# An antibody Fv against a Sel1 repeat protein from Providencia

The binder, an antibody Fv, covers a helical face of this Providencia Sel1 repeat protein, together with the preceding loop and the C-terminal tail. All structures and binding effects here are model predictions, and experiments might show otherwise.

Target sequence: MTSLFKKLQRFLGVTSPDLLPLNELMLNAKSGDAQAQYQIATLYDVGEGVEEDEAKAIEWYLKAATQGHSQAQYMMGMMCETSEHLSIESHRALEWFLKSAAQGNSDALGHLEAIGYSNKK

Starting design: VH: EVQLQQSGPELVKPGASVKISCKASGYTFTDYLMNWVKQSHGKSLEWIGDIHPESGFTSYNQKFKARATLTVDKSSSTAYMELRSLTSEDSAVYYCVKEEWDDSTGEYTYVWGTGTTVTVSS VL: DIVMTQSPASLAVSLGQRATISCRASKSFDKIQSGRIHWYQQKPGQPPKLLIYLANKLASGVPVRFSGSGSGTDFTLNIHPVEEEDVATYYCQHSLRYHATFGSGTKLEIK

The two are predicted to dock like this:
Amino acid sequence: MTSLFKKLQRFLGVTSPDLLPLNELMLNAKSGDAQAQYQIATLYDVGEGVEEDEAKAIEWYLKAATQGHSQAQYMMGMMCETSEHLSIESHRALEWFLKSAAQGNSDALGHLEAIGYSNKK
Amino acid sequence: EVQLQQSGPELVKPGASVKISCKASGYTFTDYLMNWVKQSHGKSLEWIGDIHPESGFTSYNQKFKARATLTVDKSSSTAYMELRSLTSEDSAVYYCVKEEWDDSTGEYTYVWGTGTTVTVSS
Amino acid sequence: DIVMTQSPASLAVSLGQRATISCRASKSFDKIQSGRIHWYQQKPGQPPKLLIYLANKLASGVPVRFSGSGSGTDFTLNIHPVEEEDVATYYCQHSLRYHATFGSGTKLEIK
């Protein structure tokens, strides 16, 4: 039986040479490493190595986003727009996208342009 | 207490420009969008646009986009709205408006500026 | 672009009765962004004052005789019972991510 965790480790290892085993990743996330927090959030978001849990994904995205992790900030914006688990109202999504875009995040920049926001004028 | 103090009334000629200021106090200026709203005498409110002070990102109502420019000065916590190529239809009261969300209470409040009357006459 | 159609343009109501003001959006909002409708009261010479936010939430310090409801494209403001101090113009506002859009206003008068 190939566990979902082992599949995720092999996948992440191929695309991220710095990927750690899940329990080391979790230790780093709990110690405050924003990249580790973002990575743990993505595992809960897709259900790789852990059972899919959007509420837990949001908790970890939020921790990384509050530390300034730009992709986690973009994901917080997306979660505010789409998730029914979030206590944050959808109007807070724009604040997250703006923070992410201020760091040059291309996903956030593209989303802001689609909804009418620009830093040109 | 949150306050938005706007510059005083403006009397200008058609074709001129006006730049209105809105000095914010009582909150962290860079954390919130600043909106601008036009109210013609006896008419409804029209949204002009907003600006995110930290990043400078703006969004505009298409009606005003060619003639309006929103800026901020973060060091003085002041927002500005410039409106160009004025006509008599631009005679109005202009407001800056801070949208506020309180996470701890879940309440949504609005703080309106003092208003700036612009009169365009020949 | 979303147009907010507000009706009626003016309304005369006896003291103690119900005033009902309608606001309709030209497009349906998605589920997450439905309810970004706000209601304001404006008296002459004053800036607008927030009454109801997010369709049905009462702003701080606003009497419970004000209430809001609605979803999708159709929203209402109710005032019951109407009191003399309620003579004002009432506006709905939508604050979707592209534009803040206001209704044309409803002037409330006492019969």

Residues are numbered sequentially along each chain, not by an antibody scheme. Each mutant is built on, and compared with, the incumbent, the best design so far.

## Contacts across the helix and tail

Relative to the starting design, heavy-chain L33->V and D50->L with light-chain I32->V seem to strongly disfavor predicted complex formation. Heavy-chain L33 originally rests on target L94, D50 hydrogen-bonds to target Y117, and light-chain I32 lies against target E81 and T82. Leucine cannot make that hydrogen bond, a plausible cost, but the mutant has no reliable pose to inspect and is discarded.

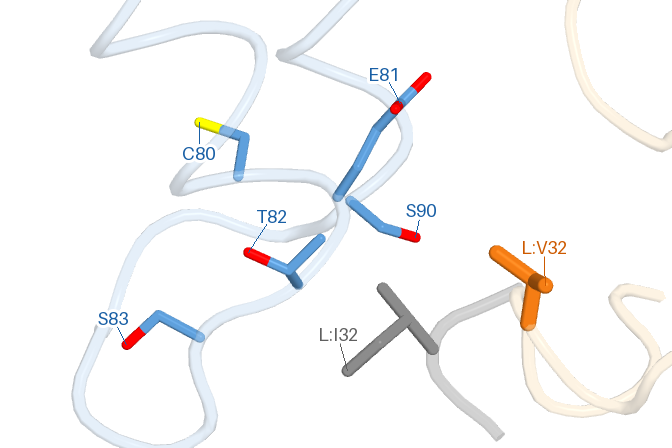
Light-chain I32->V on the earlier design's pose near target E81 and T82, with the old side chain gray, the new orange and target residues blue. Only one of the repeated predictions is pictured each time, with dashes for its possible hydrogen bonds; some don't hold up in repeat predictions, and the text doesn't count them.

Carrying heavy-chain L33->N and T58->L, the Fv is predicted to bind more weakly than the incumbent. Asparagine puts a polar group beside target L94, while leucine removes a hydroxyl from a residue that hydrogen-bonds to the backbone of target S118. Either could matter; the new pose is uncertain, and neither is kept.

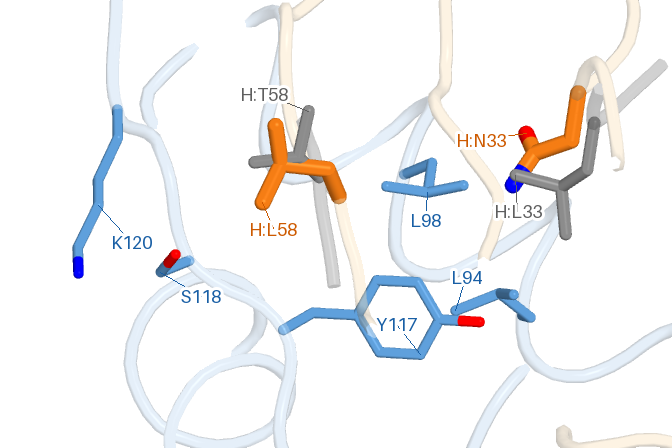
Heavy-chain T58->L and L33->N near target L94, L98 and S118.

The computed effect of heavy-chain S59->M with light-chain Y98->E is detrimental. The serine hydrogen-bonds to the backbone of target G116, and the tyrosine covers target I115. Losing that hydroxyl and placing charge beside a hydrophobic residue may both hurt, though no dependable pose confirms it. The incumbent stands.

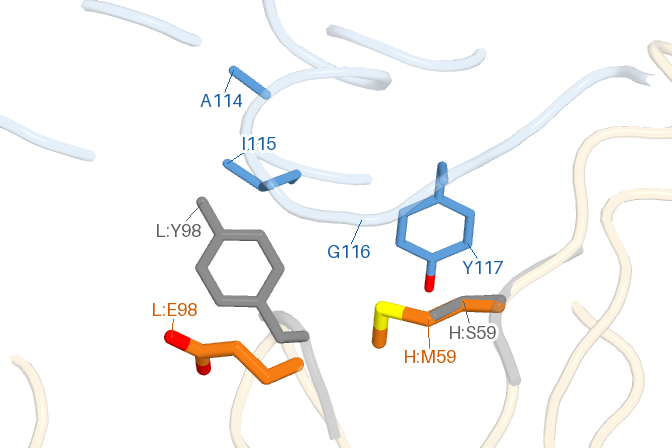
Light-chain Y98->E and heavy-chain S59->M near target I115, G116 and Y117.

## The heavy-chain surface around target L98 and Y117

Heavy-chain Y32->H, H52->Y and F57->I seem to favor complex formation in the model. H32 gains a hydrogen bond to target E95 where tyrosine had no stable contact, and Y52 preserves packing on target L98. The smaller I57 gives up target A101, L109 and L112 but retains L98 and the tail, while heavy-chain L33 now reaches target L98 and heavy-chain S55 meets target A102. Credit cannot be divided, and all three enter the incumbent.

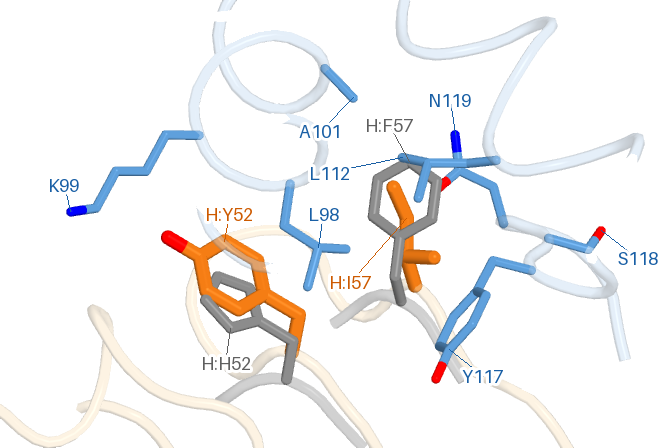
Heavy-chain F57->I and H52->Y near target L98, L112 and Y117.

With heavy-chain Y52->R and E99->D plus light-chain L54->D, predicted binding is much weaker. Arginine replaces the ring on target L98, and the other two positions previously only graze target H91 or I88. Charge may suit these nonpolar patches poorly, but the complex cannot be placed reliably. All three are dropped.

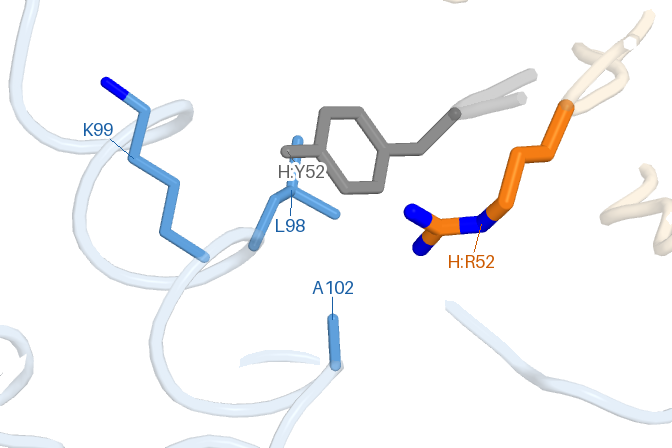
Heavy-chain Y52->R on the earlier design's pose near target L98, K99 and A102.

The modelled effect of heavy-chain D50->Y and S59->D with light-chain I32->Y is strongly detrimental. The heavy-chain mutations alter the hydrogen-bonding partners of target Y117 and G116, and the light-chain one adds bulk beside target E81 and T82. Crowding is conceivable, although no trustworthy pose emerges. The incumbent is unchanged.

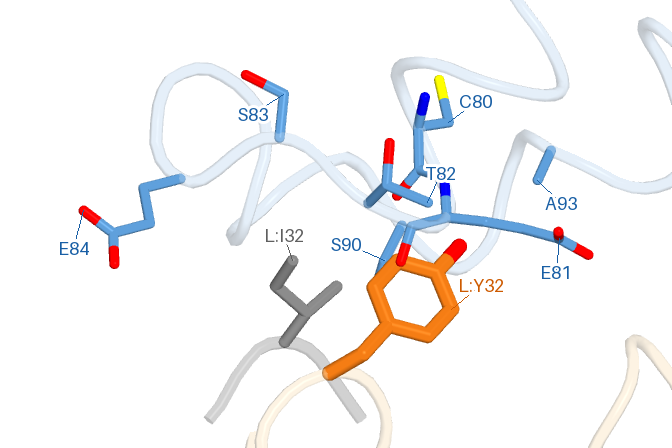
Light-chain I32->Y on the earlier design's pose near target E81, T82 and S90.

Relative to the incumbent, heavy-chain L33->M and I57->Y with light-chain R36->Y appear to disfavor predicted binding. M33 reaches target Y117 but loses L98 and the backbone hydrogen bond to E95. Light-chain Y36 still bonds to target S90, though no longer to its backbone, and contacts with target A102 and E81 disappear elsewhere. These losses perhaps outweigh heavy-chain Y57 reaching target L112, and the mutant is set aside.

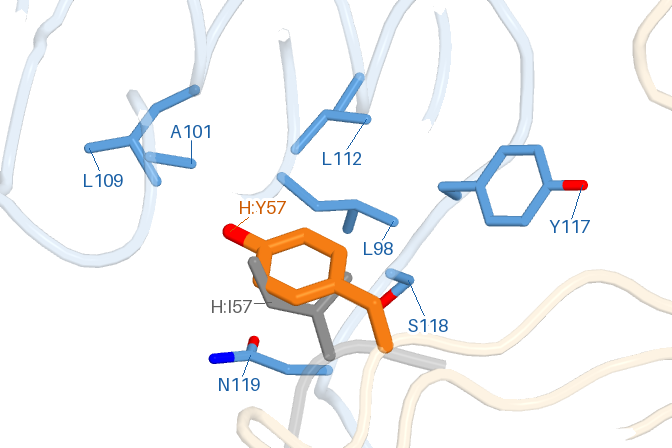
Heavy-chain I57->Y near target L98, L112 and Y117.

## The target loop from E81 to E89

Carrying heavy-chain G106->K and light-chain R97->N, the Fv is expected to bind more strongly. Where glycine had no lasting contact, lysine lays its aliphatic stem on target I88 and forms a salt bridge with E89. Asparagine surrenders the salt bridge to target E81, and light-chain K57 leaves target I88, so the lysine is the likelier, though unproven, source of the gain. Both mutations are carried forward.

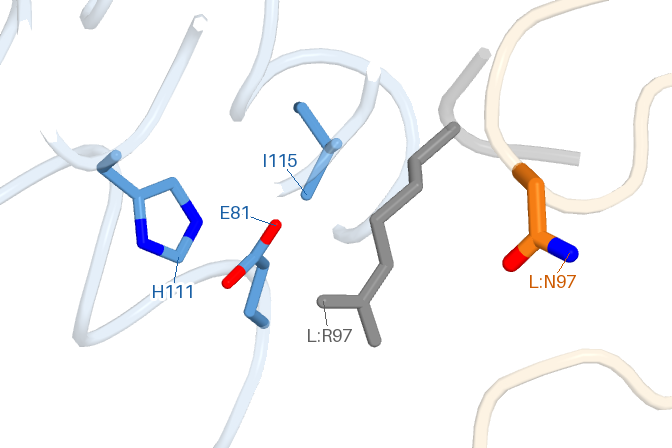
Light-chain R97->N near target E81, H111 and I115.

The predicted effect of heavy-chain Y110->L with light-chain G35->L is favorable. Position 110 has no stable target contact before or after, whereas light-chain L35 supplies a side chain that meets target S87. Heavy-chain W101 also reaches target I88, and heavy-chain I57 gains a backbone hydrogen bond to target N119. Fuller coverage of the loop may explain the result, and both mutations join the incumbent.

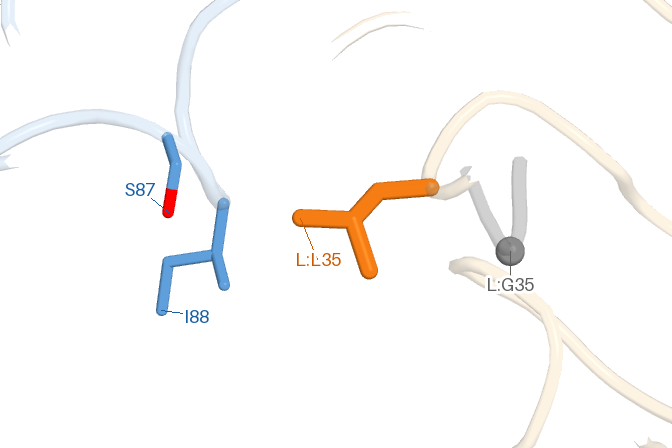
Light-chain G35->L beside target S87 and I88.

## The target helix from H91 to A102

Heavy-chain L33->M and Y52->F seem to leave predicted complex formation essentially unaffected. M33 trades packing on target E95 for Y117 while keeping its backbone hydrogen bond. F52 loses target K99 but still covers L98, suggesting that the tyrosine hydroxyl is dispensable. The incumbent is retained.

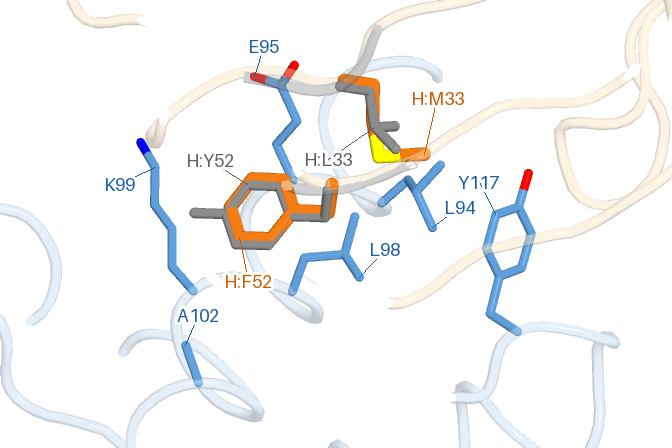
Heavy-chain L33->M and Y52->F near target L94, E95, L98 and Y117.

With heavy-chain L33->K and D103->G, the Fv is predicted to be a far weaker binder. Lysine brings charge to the position between target L94 and L98. Glycine removes the salt bridge to target R92, along with a possible repulsion from E89. Without a credible pose the costs remain conjectural, and both mutations are rejected.

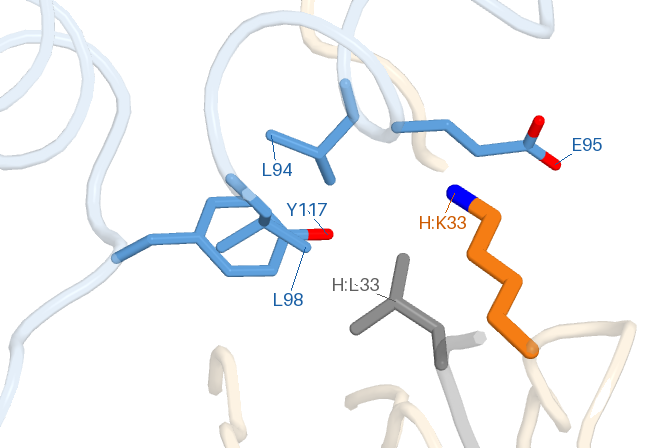
Heavy-chain L33->K near target L94, E95 and L98.

The computed effect of heavy-chain L33->Y, E99->K and Y108->S is severely detrimental. Tyrosine adds bulk against the helix, lysine reverses a charge near target H91, and serine removes the ring that packs on that histidine. The pose is too uncertain to separate these explanations, and none of the mutations is kept.

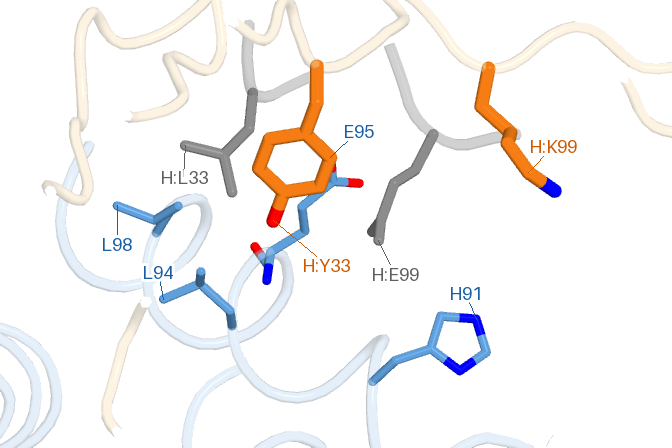
Heavy-chain L33->Y and E99->K on the earlier design's pose near target H91, L94 and L98.

Relative to the incumbent, heavy-chain Y52->W and T58->V seem to disfavor modelled complex formation sharply. Tryptophan may be too large for the site on target L98 and K99. T58 now bonds to target S118 only backbone to backbone, which valine could also do, so the old contacts explain little there. No firm pose results, and the incumbent remains.

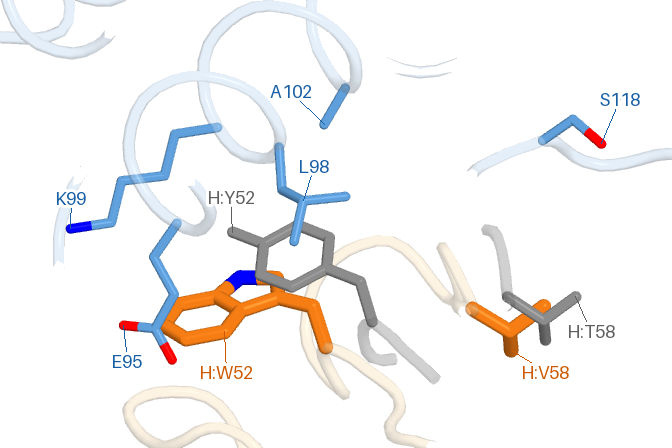
Heavy-chain Y52->W and T58->V on the earlier design's pose near target L98, K99 and S118.

Carrying heavy-chain L33->S and S55->T with light-chain N56->S, the Fv is predicted to bind more strongly. S33 abandons packing on target L94, E95 and L98 but keeps the backbone hydrogen bond to E95. Heavy-chain T55 still meets target A102, and light-chain position 56 remains without stable contact. Light-chain K31, I32 and Y98 gain contacts with target E84, E81 and A93, respectively, perhaps because the Fv settles differently. All three mutations are adopted.

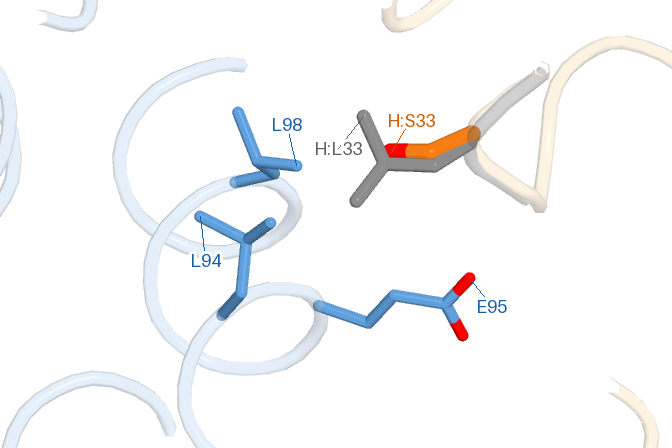
Heavy-chain L33->S near target L94, E95 and L98.

The predicted effect of heavy-chain D31->G and K106->H with light-chain L54->F is about neutral. Heavy-chain position 31 only brushes target E95 and K99 either way. H106 retains target I88 but loses the E89 salt bridge, while light-chain F54 extends from target I88 to H91. Gains and losses may cancel, and the incumbent stays.

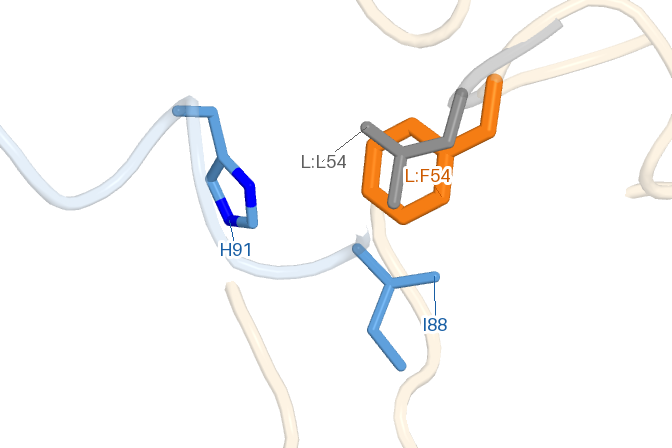
Light-chain L54->F beside target I88 and H91.

## What the target asks of a binder

The best design carries heavy-chain Y32->H, L33->S, H52->Y, S55->T, F57->I, G106->K and Y110->L, with light-chain G35->L, N56->S and R97->N. Its modelled interface is confident, and its predicted binding far exceeds that of the starting design.

Final design: VH: EVQLQQSGPELVKPGASVKISCKASGYTFTDHSMNWVKQSHGKSLEWIGDIYPETGITSYNQKFKARATLTVDKSSSTAYMELRSLTSEDSAVYYCVKEEWDDSTKEYTLVWGTGTTVTVSS VL: DIVMTQSPASLAVSLGQRATISCRASKSFDKIQSLRIHWYQQKPGQPPKLLIYLASKLASGVPVRFSGSGSGTDFTLNIHPVEEEDVATYYCQHSLNYHATFGSGTKLEIK

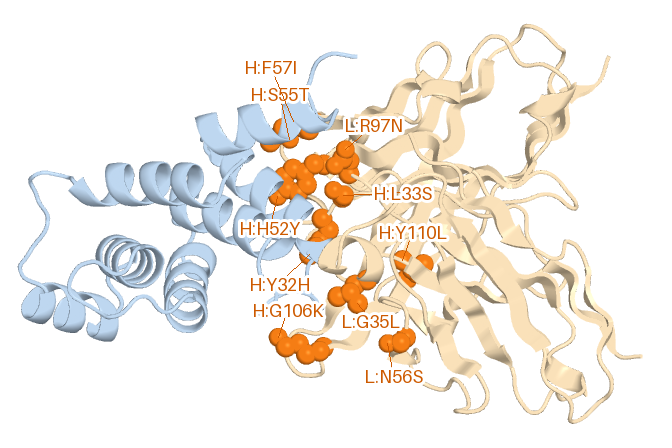
The final complex, with the target pale blue, the binder pale orange and side chains that differ from the start as orange spheres.

The predictions favor nonpolar cover for target L98, from tyrosine or phenylalanine at heavy-chain 52 and isoleucine at 57, with heavy-chain H32 and the backbone of a small S33 bonding to target E95. Along the target's tail, they favor retaining the short, polar heavy-chain D50, T58 and S59. Aromatic heavy-chain W101 and Y108 cover target H91, and light-chain Y98 covers target L94 and I115. Heavy-chain D103 and K106 complement the charges of target R92 and E89, while light-chain leucines 35 and 54 cover the target's loop.

The predictions argue against lysine or tyrosine at heavy-chain 33, arginine or tryptophan at 52, and replacing the tail's polar partners. Because every mutant combines mutations, each of these preferences remains an inference.